Client: The target is ribosomal-protein-alanine N-acetyltransferase from Nitrososphaerota: MKIVIRAFRPSDIEDVCRIEKESFKDPWPCYVFTYLHTKNPGSIKVALVNEKLVGYVVFDVEERDGKKVGHILNLAVEQGFRRMGIGRALMEAAISYVKGSGVNEVWLEVRESNTVARKFYLSIGFVEKGRINRYYHDEDAIVMYKEIE

The starting minibinder is: QEKSKSSEDSEIDEDFVRFIARAIRRLAFWSDGNPEPYSEEDLVEVIQIAMEANGITNYDELFEKMKDNMSPTEINILEKALKILKEKEEEQ

Where do they meet?

Consultant: The binder's first helix runs from the target's Asp26–Pro29 loop past Tyr135 to Trp107. Its second helix faces target Tyr31, Tyr35 and Lys39. Every structure and binding effect here comes from computation, not experiment.

Client: Is p.Asp42Lys/p.Val46Leu deleterious to binding?

Consultant: No, it is predicted to be advantageous, and both mutations carry forward. On the binder's second helix, Asp42 pairs with target Lys39, whereas Lys42 forms a salt bridge with target Asp60. Leu46, like the smaller valine, rests on target Tyr35. Either change could supply the gain.

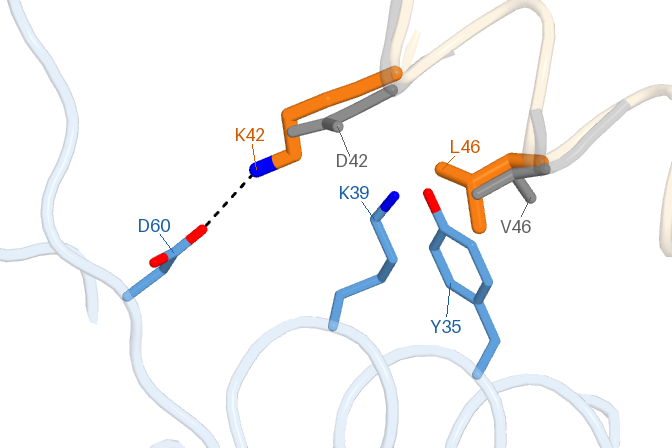
Binder p.Asp42Lys/p.Val46Leu by target Tyr35, Lys39 and Asp60, with old side chains gray, new ones orange and target residues blue. These views use one predicted model apiece and draw its polar contacts as dashes; the description keeps to bonds found in a majority of the models.

Client: Is p.Arg25Asp/p.Asn69His worse than the best design so far?

Consultant: Yes, far worse in prediction, with no reliable placement on the target. First-helix Arg25 hydrogen-bonds to the backbone of target Arg134 and Tyr135, while the binder's loop residue Asn69 only grazes Arg134. A short, acidic aspartate probably cannot replace those bonds.

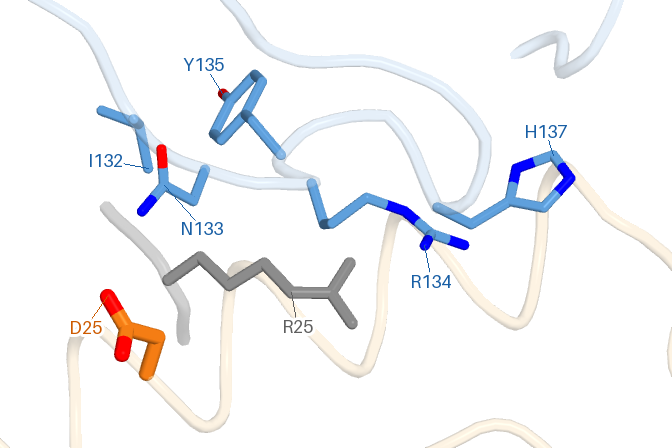
Binder p.Arg25Asp, overlaid on the earlier pose, near target Arg134 and Tyr135.

Client: Say what p.Arg25Ala/p.Phe29Leu/p.Ile49Val does to the interaction.

Consultant: It loosens the modelled interaction greatly, leaving the pose uncertain. All three side chains shrink: Arg25 at the target's Tyr135 loop, first-helix Phe29 against target Ile132 and Val143, and second-helix Ile49 against target Tyr35. Lost hydrogen bonding and packing may both contribute.

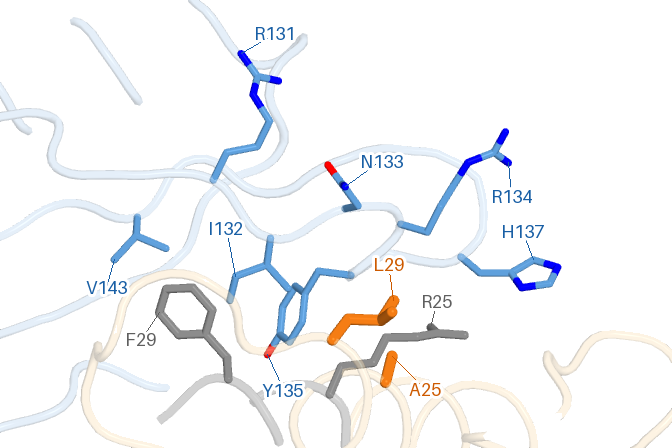
Binder p.Arg25Ala/p.Phe29Leu near target Ile132, Arg134, Tyr135 and Val143.

Client: Give me a call on p.Phe16Ser/p.Phe29Met/p.Glu45Phe: keep, cut, or indifferent?

Consultant: Cut; predicted binding worsens sharply. Second-helix Glu45 hydrogen-bonds to target Tyr35 and pairs with Lys39, but phenylalanine merely leans on that lysine. Met29 retains target Ile132 without Val143. First-helix Ser16 replaces a glancing contact with a hydrogen bond to target Tyr31, yet binder Asn54 and Arg22 each lose one.

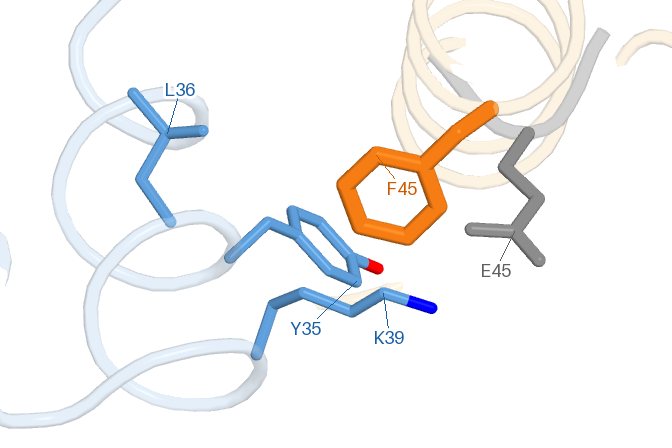
Binder p.Glu45Phe near target Tyr35, Leu36 and Lys39.

Client: Is p.Lys42Arg/p.Glu45Leu deleterious?

Consultant: Yes, the model finds it deleterious. Arg42 preserves the bridge to target Asp60, but Leu45 hardly reaches target Tyr35 and Lys39. Losing glutamate's polar bonds is the likelier cause.

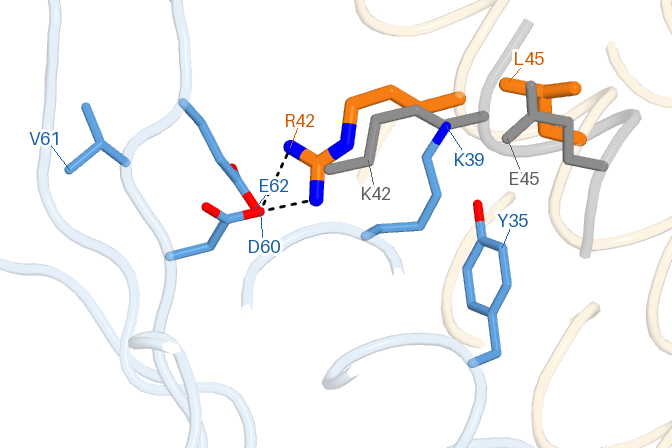
Binder p.Lys42Arg/p.Glu45Leu near target Tyr35, Lys39 and Asp60.

Client: Does p.Arg18Glu/p.Arg22Tyr/p.Ala53Thr bind worse than the best design so far?

Consultant: Yes, it is expected to be much worse. On the first helix, Glu18 keeps little of arginine's contact with target His137. Tyr22 still hydrogen-bonds to target Asp26 but cannot reproduce arginine's salt bridge. Second-helix Thr53 meets target Tyr31 as alanine does. I suspect the loss of positive charge near that aspartate.

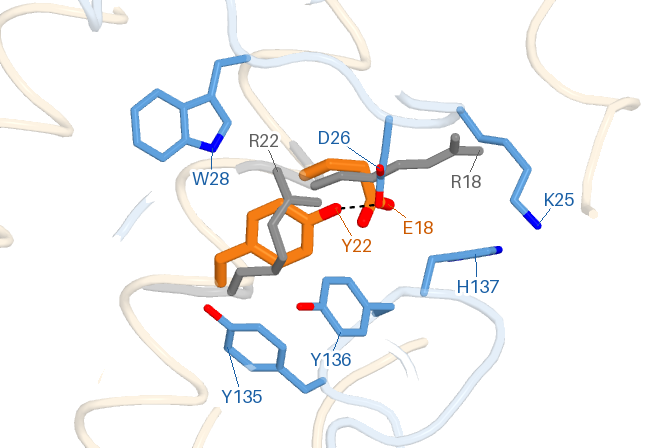
Binder p.Arg18Glu/p.Arg22Tyr near target Asp26, Tyr135, Tyr136 and His137.

Client: What does p.Arg18Phe/p.Phe19Asp do to the interaction?

Consultant: It loosens it severely in the prediction, and no dependable pose emerges. Besides removing Arg18 from target His137, it puts a charge where first-helix Phe19 nestles against target Trp28, Pro29 and Val32. That nonpolar patch probably suits aspartate poorly.

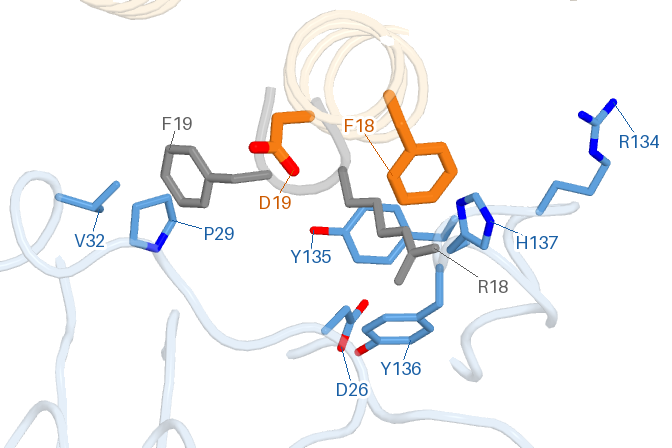
Binder p.Arg18Phe/p.Phe19Asp near target Pro29, Val32 and His137.

Client: Keep, cut, or indifferent on p.Asp15Asn/p.Arg25Gln?

Consultant: Cut; computed binding worsens. First-helix Asn15 lies against target Pro27 and Pro29, like aspartate. Gln25 still touches target Tyr135, but bonds to the backbone of Asn133 instead of Arg134 and Tyr135, perhaps a poorer grip. Elsewhere, binder Arg26 gains contact with target Tyr135, while binder Arg18 leaves target His137 and binder Glu45 loses its hydrogen bond.

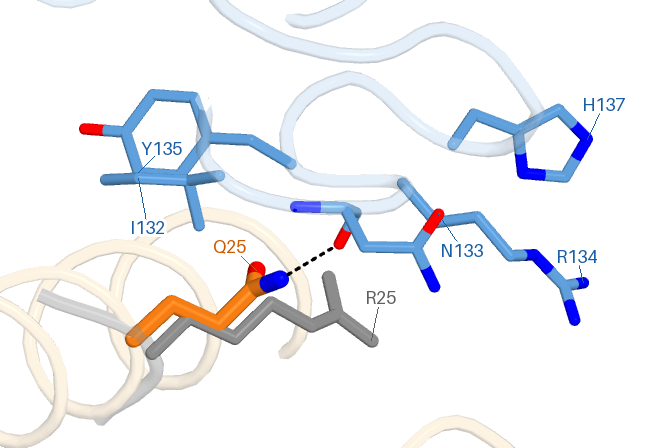
Binder p.Arg25Gln near target Asn133, Arg134 and Tyr135.

Client: Is p.Arg25Trp/p.Glu36Arg deleterious?

Consultant: Yes, strongly so by prediction, and the model cannot settle on a pose. Reversing the charge of binder loop residue Glu36 could relieve repulsion from target Glu63, but a rigid tryptophan at 25 is unlikely to reproduce arginine's bonds to the target backbone.

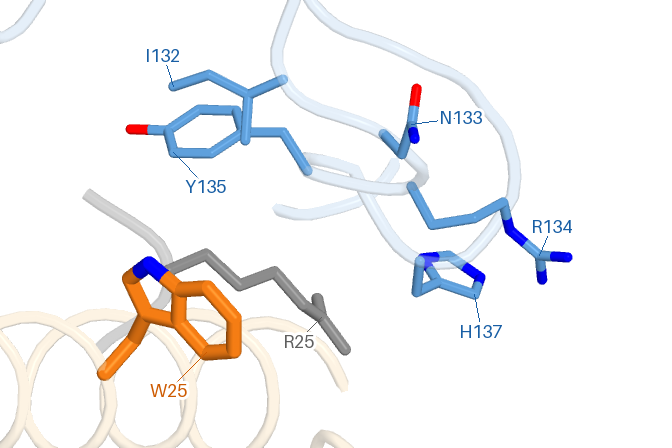
Binder p.Arg25Trp, overlaid on the earlier pose, near target Arg134 and Tyr135.

Client: Is p.Trp30Tyr/p.Ala53Gln/p.Ser71Asp worse than the best design so far?

Consultant: No, its predicted binding is better, and all three carry forward. First-helix Tyr30 keeps tryptophan's contacts with target Arg64, Trp107 and Val143, adds His71, and hydrogen-bonds to Glu109. Gln53 stays against target Tyr31, binder loop position 71 makes no lasting contact either way, and binder Asp15 slips off target Pro29. The new hydroxyl plausibly explains the gain, though no trial isolates it.

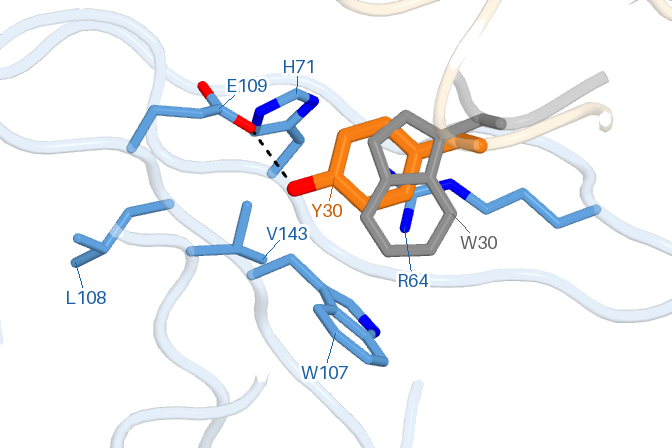
Binder p.Trp30Tyr near target Arg64, His71, Trp107, Glu109 and Val143.

Client: Say what p.Lys42Arg/p.Ala50Met does.

Consultant: Nothing notable; the modelled interaction holds, so the best design so far stands. Arg42 again pairs with target Asp60, suggesting either positive residue serves. Second-helix Met50, despite its size, only brushes target Tyr31, which alanine sits against.

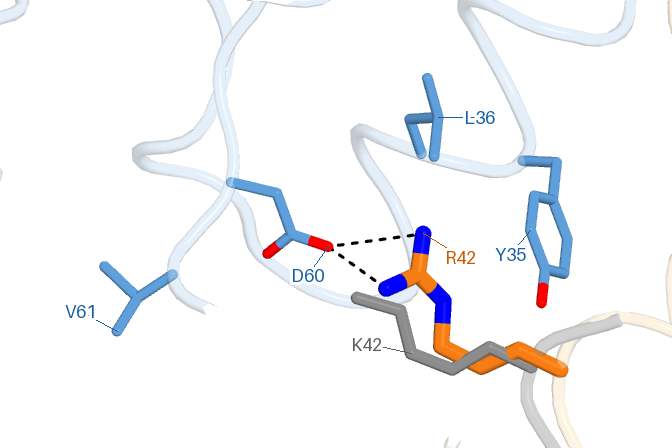
Binder p.Lys42Arg near target Tyr35 and Asp60.

Client: What is your call on p.Phe19Met/p.Glu36Ile?

Consultant: Cut; expected binding falls steeply. Met19 keeps target Pro29 and Val32 but loses Trp28, perhaps for want of an aromatic ring. Ile36 trades proximity to target Asp65, a like charge, for contact with Arg64. Nearby binder residues gain contacts with target Trp107 and Glu62, but binder Arg22 loses its backbone bond, and binder Tyr30 and Leu46 lose packing.

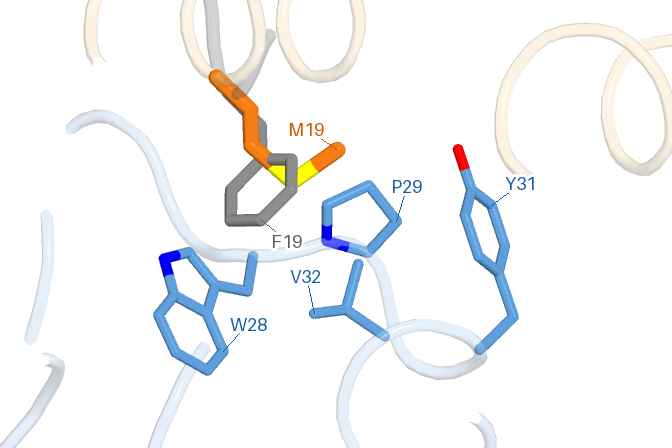
Binder p.Phe19Met near target Trp28, Pro29 and Val32.

Client: Is p.Phe29Tyr/p.Ile49Leu/p.Asn54Met deleterious?

Consultant: Yes, predicted binding suffers. Tyr29 retains target Ile132 and Val143, and Leu49 touches target Tyr31 as well as Tyr35. However, second-helix Met54 gives up asparagine's hydrogen bond to target Tyr31, and binder Tyr30 leaves target Val143. These losses may outweigh the additions, which include binder Asp15 regaining target Pro29.

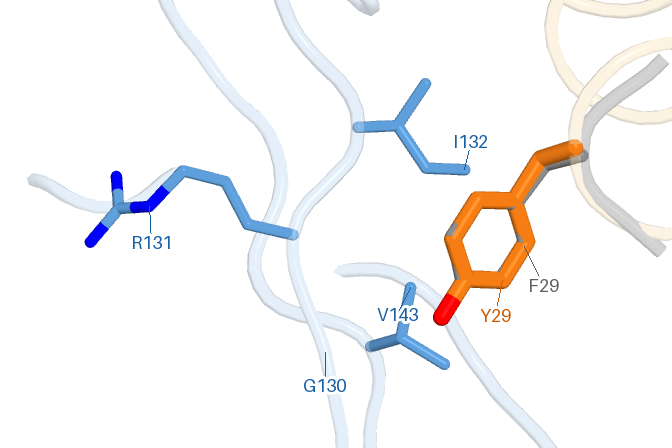
Binder p.Phe29Tyr near target Ile132 and Val143.

Client: Is p.Tyr30Arg/p.Leu46Ala/p.Ile49Leu worse than the best design so far?

Consultant: Yes, far worse as computed, with no trustworthy pose. Arginine replaces a well-packed ring and brings positive charge near target Arg64, while positions 46 and 49 both change against target Tyr35, the former shrinking markedly. The blame cannot be divided.

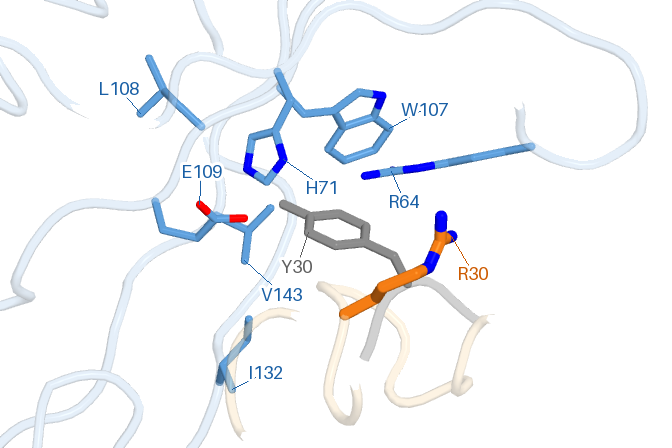
Binder p.Tyr30Arg near target Arg64, Trp107 and Glu109.

Client: What does p.Asp15Asn/p.Ser31Tyr do to the interaction?

Consultant: It tightens the predicted interaction, and both mutations stay. Asn15 touches target Pro29 as well as Pro27. On the binder's first helix, Ser31 has no consistent contact, whereas tyrosine reaches target Arg64 and hydrogen-bonds to the backbone of Glu63. Binder Tyr38 also engages target Lys39 and Asp60, although binder Arg22 loses its salt bridge. Tyrosine's reach may help, but its share is unknown.

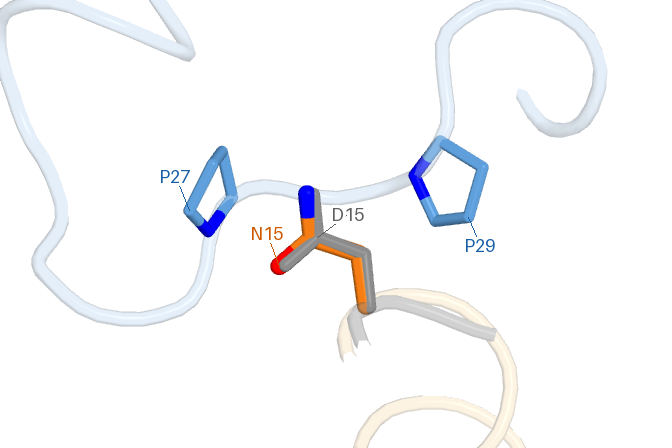
Binder p.Asp15Asn near target Pro27 and Pro29.

Client: Which design is best overall?

Consultant: This one, with a confidently modelled interface and far better predicted binding than the start: QEKSKSSEDSEIDENFVRFIARAIRRLAFYYDGNPEPYSEEKLVELIQIAMEQNGITNYDELFEKMKDNMDPTEINILEKALKILKEKEEEQ

It carries p.Asp15Asn/p.Trp30Tyr/p.Ser31Tyr/p.Asp42Lys/p.Val46Leu/p.Ala53Gln/p.Ser71Asp.

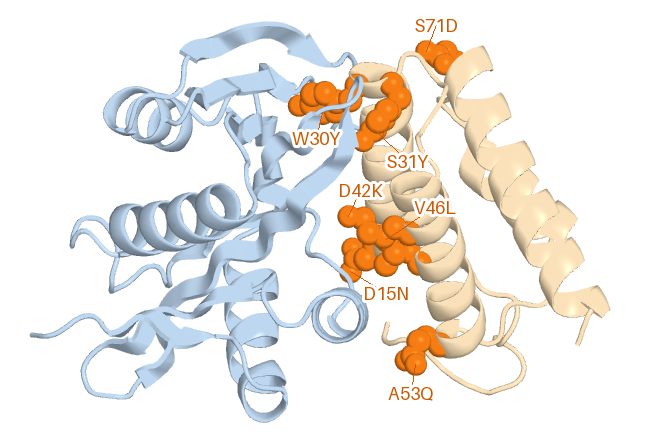
The final complex, with the target pale blue, the binder pale orange and side chains changed from the start as orange spheres.

Client: So what does this target want?

Consultant: On the binder's first helix, the predictions favor arginines at 18 and 22 near target Asp26, and at 25 for the backbone around target Arg134. The unvaried Arg26 also bonds to target Tyr135. They favor phenylalanine at 19 and 29 for nonpolar patches, and tyrosine at 30 and 31 to combine packing with hydrogen bonds.

On the second helix, they favor a positive residue at 42 for target Asp60, glutamate at 45 for target Tyr35 and Lys39, branched nonpolar residues at 46 and 49, and asparagine at 54 for target Tyr31.

Since the mutations come in groups, individual preferences remain inferences. Still, the predictions argue against replacing Arg25, removing the rings at 19, 29 or 30, or exchanging the polar groups at 45 and 54 for hydrophobic bulk.